# Recognition of a helical surface on a MazG domain by a nanobody

The surface covered by this nanobody was formed mainly by helices of the putative catalytic core domain of an NTP pyrophosphohydrolase MazG protein from Bacillota. It offered aliphatic and aromatic side chains, interspersed with small polar groups and lysines.

Target sequence: MEKKLEQLDEWFEKQIAFCAEEQRKLLDDDRNDEANFEKIRANVYDIFRTILSVAVKIGKGDTDAIKEFFHKKTEQIPANWVSSYDKAKAHGDIEQMQIENIKLETIQEIKLKFSEIWEEKR

Starting nanobody (VHH) sequence: QVQLQESGGGLVQAGGSLRLSCAASGSISRHDYMTWYRQAPGKQREWVATMINEEYILYASSVEGRFTLSRDNAKNTVYLQMNSLKPEDTAVYYCNLDQGKREYWGQGTQVTVSS

Co-folded model of the target and the binder:
């Protein structure tokens, strides 16, 4: 379990660093809206990195409890983003729709990576 | 070094409300996160709520919809508004600051909910 937690933490750090580098490049090219999208993506990684930290503290070494808590949050939090997307769509707010889509895409990536690492035998 | 001071506990009838405060002294980063725990007599400490940066708050299912976590950055203070209190909410409430490699705990504040 400790090795899987280290792999996940490393993966989160890598994603956050990549977003920060992309944001920097986009700002240098005067592409402020796209740079903000990278900031939003990094924030989703950071939120779920923190959620994993909380899950580990609550689970107290119980692998199934940690997984259950994390999975529950990957279901609960995106529901709020779907609601925000629908509200943005109703108001014709294209930028807000794009923001919520970025969050929804990012959580799908996080769910896949968590399953990949956590459910491996090694 | 960070010190945490809880306040706002007390005795209240079921259905009532209380607001707990956790004031922090010292340096706090935006990457640090604040958590409320509670411990009833004879039970293990239970997670209540966590504030993740300024955007996201996690609640235990037993308190969701009744408790609200908020923050006053100017006072470096986190608040736990507890509404519709039940006897099973009776516990000592502790705030926690997690800085990754270090954790800090307050002394606790007693909440007692009479039926």
């Amino acid at each position: 379990m400790e090795k899987k937690l280290e792999q996940l933490d490393e993966w989160f750090e890598k994603q956050i660093a990549f977003c920060a580098e992309e944001q920097r490049k986009l700002l240098d090219d005067d592409r402020n809206d796209e740079a903000n999208f990278e900031k939003i993506r990094a924030n989703v990684y950071d939120i779920f990195r923190t959620i994993l930290s909380v899950a580990v503290k609550i689970g107290k070494g119980d692998t199934d409890a940690i997984k259950e808590f994390f999975h529950k949050k990957t279901e609960q939090i995106p529901a709020n983003w779907v609601s925000s997307y629908d509200k943005a769509k109703a108001h014709g707010d294209i930028e807000q729709m794009q923001i919520e889509n970025i969050k929804l895409e990012t959580i799908q990536e996080i769910k896949l990576k968590f399953s990949e690492i956590w459910e491996e035998k090694r | 070094q960070v010190q945490l001071q809880e306040s706002g506990g007390g005795l209240v009838q079921a259905g009532g409300s209380l607001r707990l405060s956790c004031a922090a002294s010292g340096s706090i980063s935006r990457h640090d996160y604040m958590t409320w725990y509670r411990q009833a007599p004879g039970k293990q400490r239970e997670w209540v709520a966590t504030m993740i940066n300024e955007e996201y708050i996690l609640y235990a299912s037993s308190v969701e919809g009744r408790f609200t976590l908020s923050r006053d950055n100017a006072k470096n203070t986190v608040y736990l508004q507890m509404n519709s209190l039940k006897p099973e909410d009776t516990a000592v409430y502790y705030c926690n600051l997690d800085q990754g490699k270090r954790e800090y705990w307050g002394q606790g504040t007693q909440v007692t909910v009479s039926s």

Residues are numbered sequentially along each chain, without an antibody numbering scheme. All structures here were generated by computer models, and the effects on binding were predicted from those interfaces rather than measured.

In the starting model, binder Y33 of CDR1 lay against target T50, S53 and V54. From CDR2, I52 packed on target I47, T50 and I51, Y56 on target I47, I77 and W81, and L58 on target K73. The binder's framework residue W47 covered target I58 and F69, while N96, D98 and E103 of CDR3 gathered around target K57. Each trial mutated the parent sequence, meaning the best design up to that point, and was compared with it.

## Trial 1: S29R and H31G

The CDR1 mutations S29R and H31G were together predicted to boost binding. Binder H31 had only grazed target D46, whereas G31 formed a backbone hydrogen bond to target R49. Glycine may have let the loop approach more closely, although its effect was not separated from that of position 29, where neither serine nor arginine held a lasting contact. Both mutations entered the parent sequence.

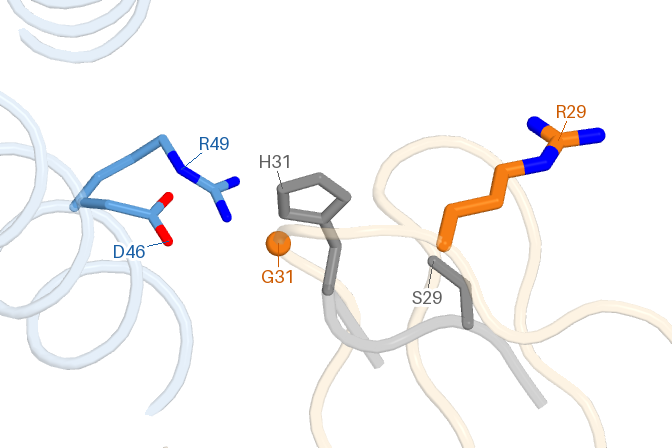
Binder mutations H31G and S29R are shown with target D46 and R49, with old side chains in gray, new ones in orange and target residues in blue. These views use one predicted model apiece and draw its polar contacts as dashes; the text goes by what most predictions agree on, which may be fewer bonds.

## Trial 2: T50L and E103Q

With T50L in CDR2 and E103Q in CDR3, the modelled interaction became much weaker. Binder L50 packed on target V54 as the threonine had, but Q103 replaced a salt bridge to target K57 with a neutral hydrogen bond. Binder Y37 gained a hydrogen bond to that lysine, and binder Y33 stopped packing on target S53. Lost charge pairing or the bulkier leucine could have been responsible, and both mutations were discarded.

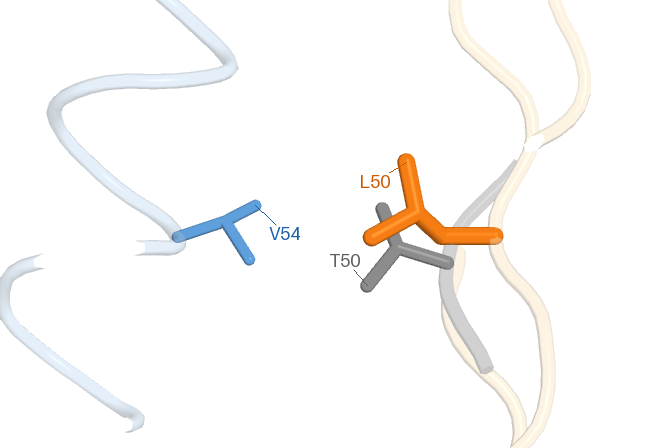
Binder mutation T50L is shown with target V54.

## Trial 3: Q99R

Q99R, in CDR3, left the ranking essentially unchanged. Neither glutamine nor arginine kept a stable contact with the target, so the added positive charge apparently had no partner. The parent sequence retained Q99.

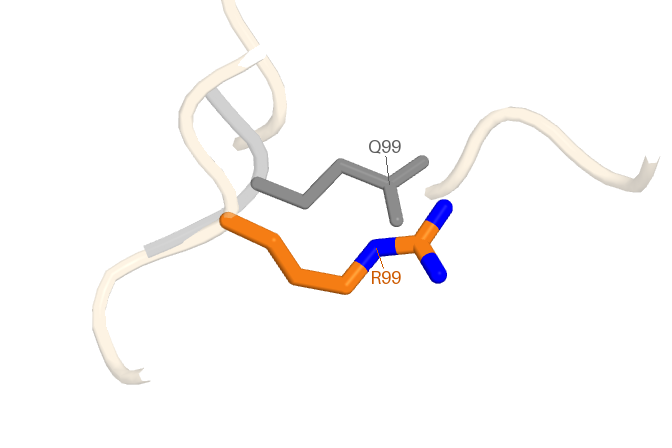
Binder mutation Q99R is shown with no target residue close enough to draw.

## Trial 4: R30K and I57L

A variant combining R30K in CDR1 with I57L in CDR2 outperformed the parent sequence in silico. Both mutations were conservative, and neither position engaged the target consistently before or after. Elsewhere, binder T50 eased away from target V54. The contacts did not explain the gain, but both mutations were carried forward.

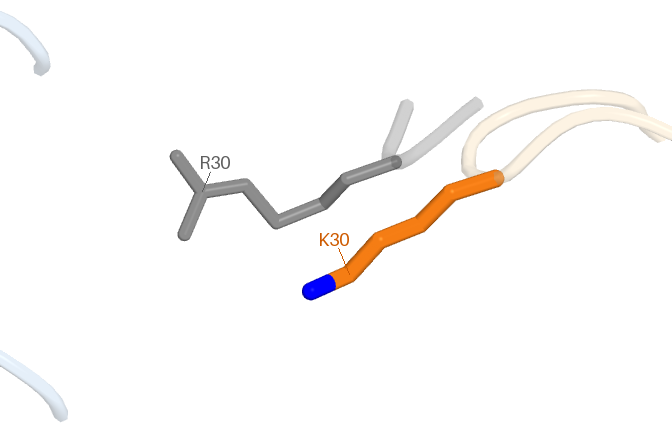
Binder mutation R30K is shown without target residues, none being near enough.

## Trial 5: Q99R

On the updated parent sequence, Q99R again ranked about level. Binder position 99 still had no persistent partner on the target, which suggested that it lay outside the working interface. The mutation was not adopted.

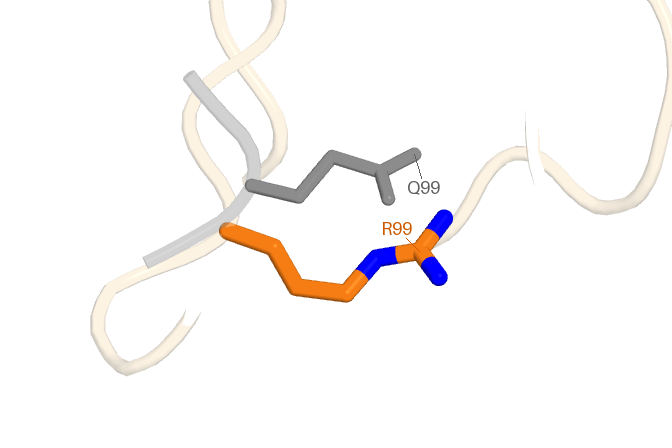
Binder mutation Q99R is shown in the updated parent sequence, with no target residue in drawing range.

## Trial 6: I52M and Y56F

The CDR2 pair I52M and Y56F ranked far lower than the parent sequence. Binder M52 kept target I47 and T50 but exchanged I51 for D46, a polar partner for a nonpolar side chain. Binder F56, lacking the hydroxyl, reached target I51 but lost both the hydrogen bond and the packing with W81. Target V54 also passed from binder Y33 to binder W47. Hydrophobic character alone seemed insufficient here, though the two effects could not be separated. Neither mutation was kept.

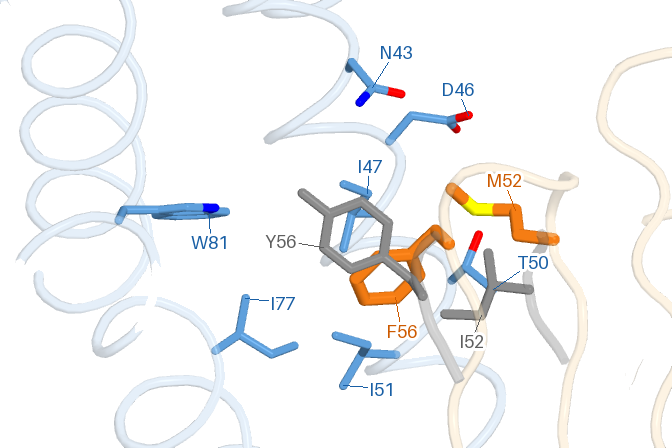
Binder mutations Y56F and I52M are shown among target N43, D46, I47, T50, I51, I77 and W81.

## Trial 7: Y33I

Y33I, in CDR1, was predicted to diminish binding sharply. The tyrosine had spanned target T50, S53 and V54 and hydrogen-bonded to S53, whereas isoleucine reached only T50. The losses spread: binder I52 left target I51, and the hydrogen bonds from binder Y56 to target W81 and binder N96 to target K57 disappeared. The ring therefore appeared to help seat the other loops as well as its own. Y33 was retained.

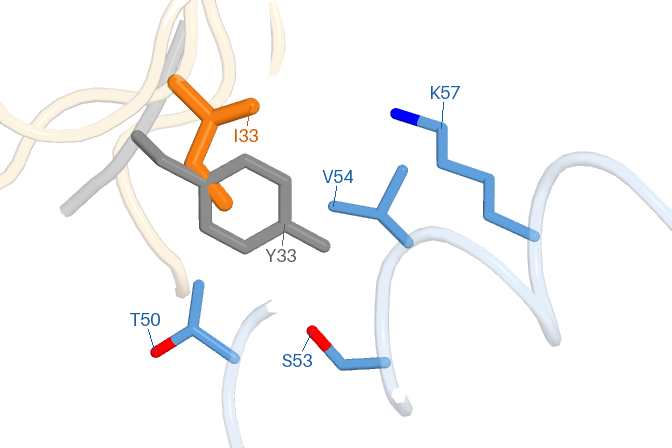
Binder mutation Y33I is shown with target T50, S53, V54 and K57.

## Trial 8: N96Y

The CDR3 mutation N96Y underperformed by a wide margin in silico. Binder N96 had hydrogen-bonded to target K57, while the tyrosine merely packed against it, and binder I52 lost its contact with target I51. A compact polar side chain probably fitted beside the lysine's ammonium group better than a bulky ring did. The mutation was rejected.

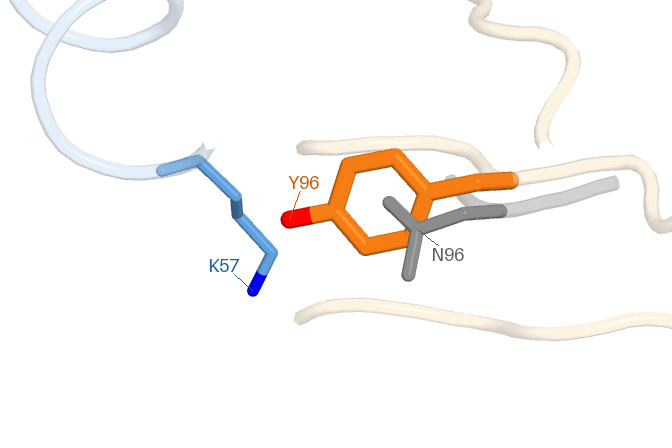
Binder mutation N96Y is shown beside target K57.

## Trial 9: Y33S and T50Q

Combining Y33S in CDR1 with T50Q in CDR2 gave a design that ranked far worse. The nanobody adopted a different pose, in which S33 only brushed target F69 and K73, and binder Q50 hydrogen-bonded to K73. The tyrosine's contacts with target T50, S53 and V54 were gone. Removing the ring plausibly unseated the binder, although the glutamine may have contributed. The parent sequence stood.

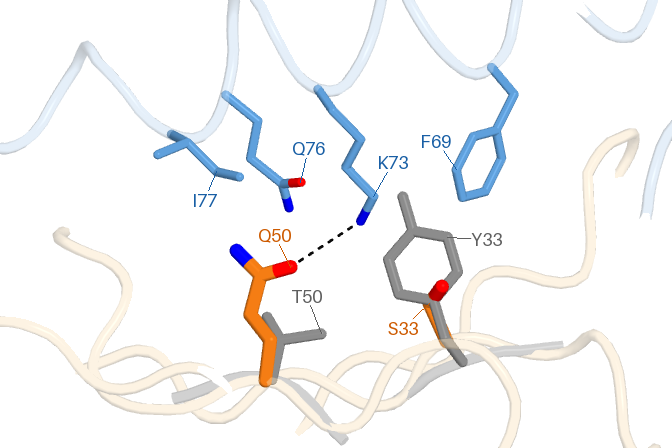
Binder mutations Y33S and T50Q are shown with target F69, K73, Q76 and I77, with the old binder laid onto the new pose.

## Trial 10: D98E and E103D

Exchanging the CDR3 acids through D98E and E103D weakened the modelled interaction. Both new binder residues still formed salt bridges with target K57, and E98 added a hydrogen bond to target S53. The contacts thus offered no clear explanation, though altered side-chain lengths may have placed the carboxylates less comfortably. The original pair was kept.

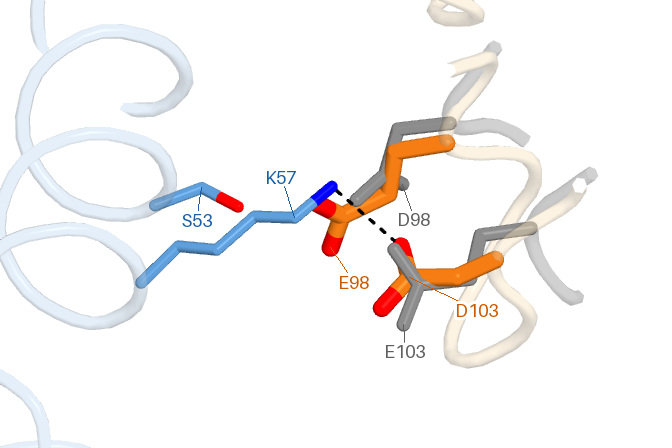
Binder mutations D98E and E103D are shown with target S53 and K57.

## Trial 11: D98N

D98N made no appreciable difference to predicted binding. The salt bridge from binder position 98 to target K57 gave way to a hydrogen bond and packing against the same lysine. With binder E103 still supplying a negative charge, a neutral amide of similar size apparently sufficed. The parent sequence kept D98.

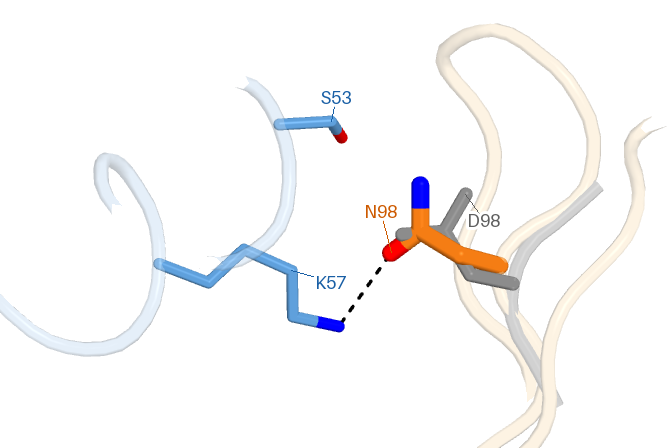
Binder mutation D98N is shown with target S53 and K57.

## Trial 12: Y33V

The Y33V variant ranked much lower than the parent sequence. Like isoleucine, valine at this CDR1 position packed only on target T50, giving up S53 and V54. Binder I52 again lost target I51, and binder Y56 and N96 lost their hydrogen bonds. The repeated pattern suggested that branched aliphatic residues could not replace tyrosine's reach and hydroxyl group. Valine was discarded.

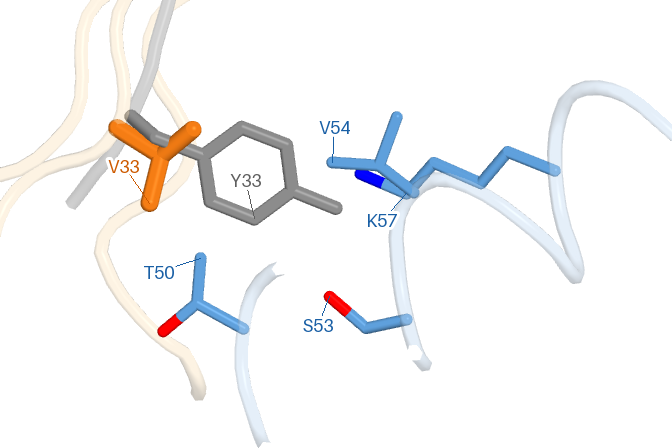
Binder mutation Y33V is shown with target T50, S53, V54 and K57.

## Trial 13: T50G and Y56M

T50G and Y56M, both in CDR2, together underperformed in silico. The pose changed, and binder M56 lay against target K57, away from the I47, I77 and W81 patch that tyrosine had occupied. Binder G50 made no lasting contact where threonine had skimmed target V54. Either the missing aromatic group or a more flexible backbone might have allowed the move. Neither mutation was carried forward.

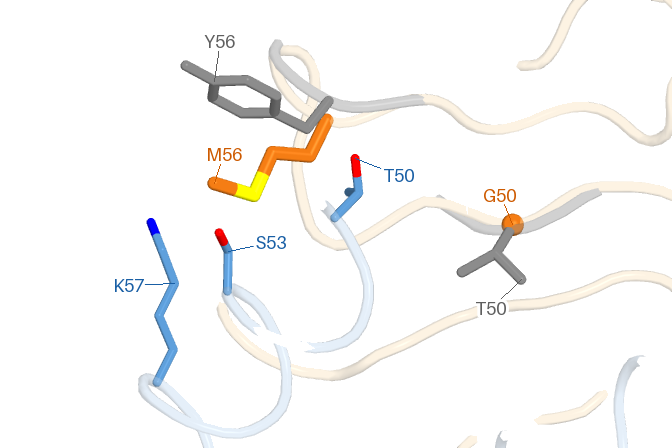
Binder mutations Y56M and T50G are shown with target T50, S53 and K57, with the old binder superimposed on the new pose.

## Trial 14: N53R and L58M

The CDR2 mutations N53R and L58M were predicted to diminish binding. Binder N53 had scarcely reached target I47, but R53 packed on it, hydrogen-bonded to target N43 and formed a salt bridge with target D46. Binder M58 added target V54 and F69 to the existing K73 contact. Against these gains, binder Y56 lost its hydrogen bond to target W81. The longer side chains may have made their new contacts at the expense of the loop's fit, and both were dropped.

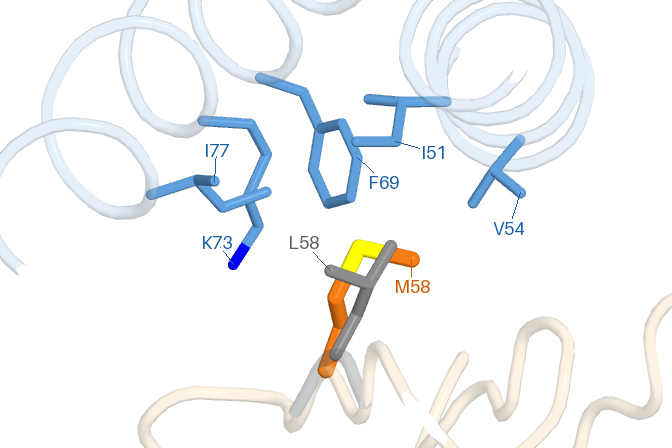
Binder mutation L58M is shown among target I51, V54, F69, K73 and I77.

## Trial 15: I52V and D98E

Pairing I52V in CDR2 with D98E in CDR3 made the modelled interaction far weaker. The shorter valine kept target I47 and T50 but no longer reached I51. Binder E98 packed on target K57 and preserved the salt bridge, yet binder N96 lost its hydrogen bond there. New packing of binder W47 and T50 on target V54 did not compensate. An underfilled hydrophobic patch and crowding at the lysine were both plausible causes. The parent sequence was unchanged.

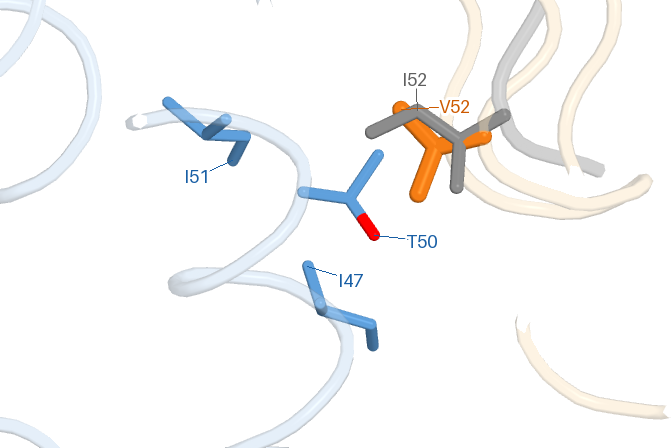
Binder mutation I52V is shown with target I47, T50 and I51.

## Trial 16: I52V and E103R

I52V together with E103R ranked far worse than the parent sequence. The model could not place this nanobody reliably, so no new contacts could be assigned. Arginine put a positive charge where binder E103 had paired with target K57, which would be expected to cause repulsion, but the shortened side chain at binder position 52 may also have mattered. Both mutations were rejected.

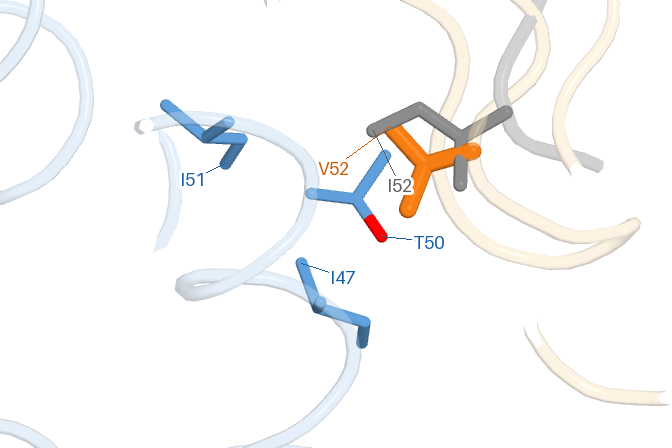
Binder mutation I52V, from the variant that also carried E103R, is shown with target I47, T50 and I51.

## Trial 17: Y56E

Y56E, in CDR2, was predicted to diminish binding greatly. The glutamate still touched target I47 and hydrogen-bonded to W81, but the packing on I77 and W81 was lost. Binder Y33 gained a hydrogen bond to target K57. A hydrogen bond to the tryptophan was evidently not enough, probably because a carboxylate covered this nonpolar patch poorly and was costly to strip of water. Y56 stayed.

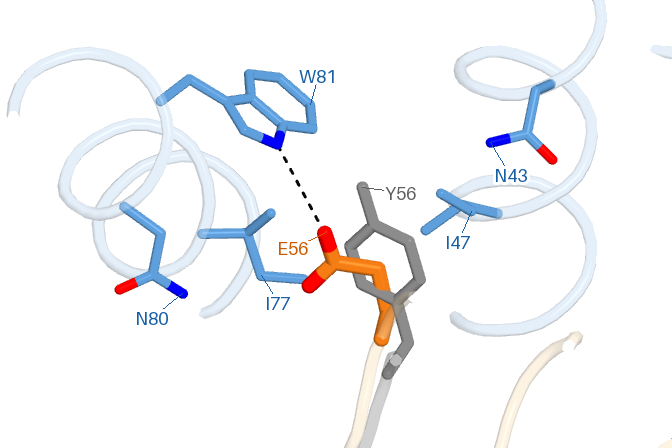
Binder mutation Y56E is shown with target N43, I47, I77, N80 and W81.

## Trial 18: Y33N and E103N

The design bearing Y33N in CDR1 and E103N in CDR3 underperformed heavily in silico. Binder N33 packed on and hydrogen-bonded to target T50 but lost S53 and V54, while N103 offered target K57 a hydrogen bond in place of a salt bridge. The pose shifted: binder L58 moved from target K73 to I51, binder I52 left I51, and binder Y56 lost its hydrogen bond to W81. Binder W47 and N53 picked up target V54 and D46, respectively. The result echoed earlier changes at both mutated positions without distinguishing them, and neither mutation was kept.

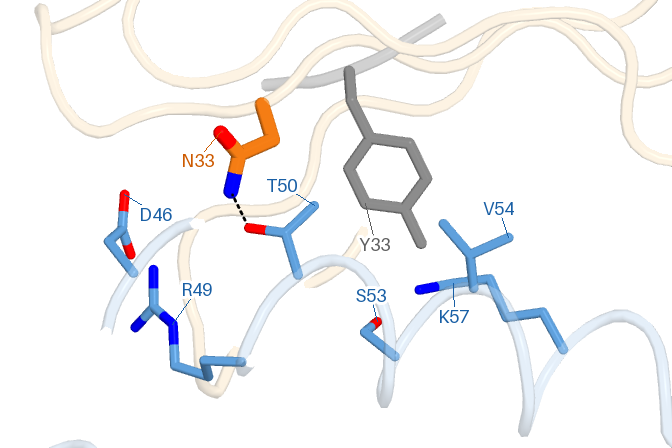
Binder mutation Y33N is shown with target D46, R49, T50, S53, V54 and K57.

## Trial 19: N53T

With N53T in CDR2, the modelled interaction became stronger. The threonine, like the asparagine, only grazed target I47, and neighbouring binder I52 ceased to pack on that residue. The contacts did not account for the improvement, although a β-branched side chain might have favored a suitable loop shape. The mutation was adopted.

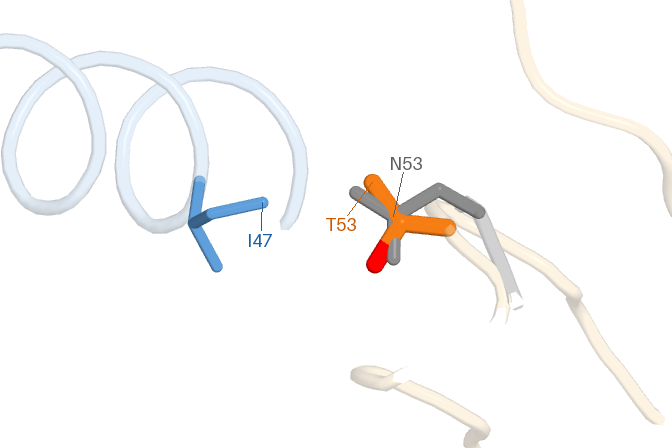
Binder mutation N53T is shown beside target I47.

## The resulting design

The best design overall came from trial 19 and carried S29R, R30K, H31G, N53T and I57L. It ranked far higher than the starting nanobody, and its interface was predicted with confidence. All the retained mutations lay outside its main contact positions.

Final sequence: QVQLQESGGGLVQAGGSLRLSCAASGSIRKGDYMTWYRQAPGKQREWVATMITEEYLLYASSVEGRFTLSRDNAKNTVYLQMNSLKPEDTAVYYCNLDQGKREYWGQGTQVTVSS

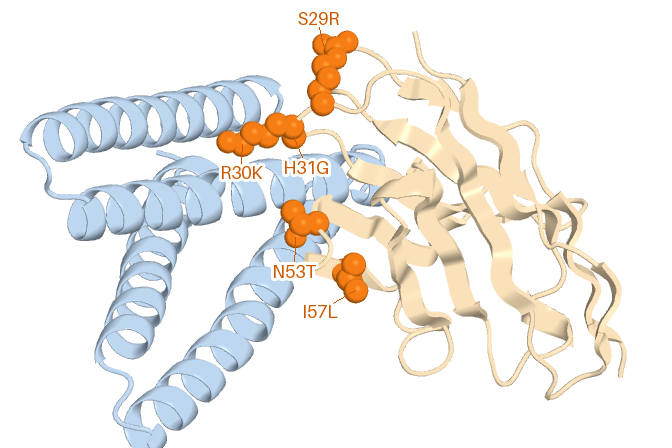
The whole final complex is shown with the target in pale blue, the binder in pale orange and the side chains that differ from the start as orange spheres.

## What the target asked of a binder

The predictions favored tyrosine at binder position 33, spanning target T50, S53 and V54, and at position 56, covering target I47, I77 and W81. Each combined a broad ring with a hydrogen bond, to S53 and W81 respectively. Isoleucine was preferred at binder position 52, where it reached target I51, although its replacements were tested only alongside other mutations. Binder W47, never varied, and L58 completed the hydrophobic cover over target I58, F69 and K73.

Around target K57, the models favored a compact hydrogen-bonding residue at binder position 96, aspartate or asparagine at 98, and glutamate at 103, the last again inferred from paired mutations.

The predictions argued against smaller residues at binder position 33, loss of the tyrosine at 56, a bulky ring at 96, and neutralizing or reversing the charge at 103. Extra contacts were no guarantee of a higher rank. The computed gains came from changes at the margins that left the central tyrosines and the polar cluster around target K57 in place.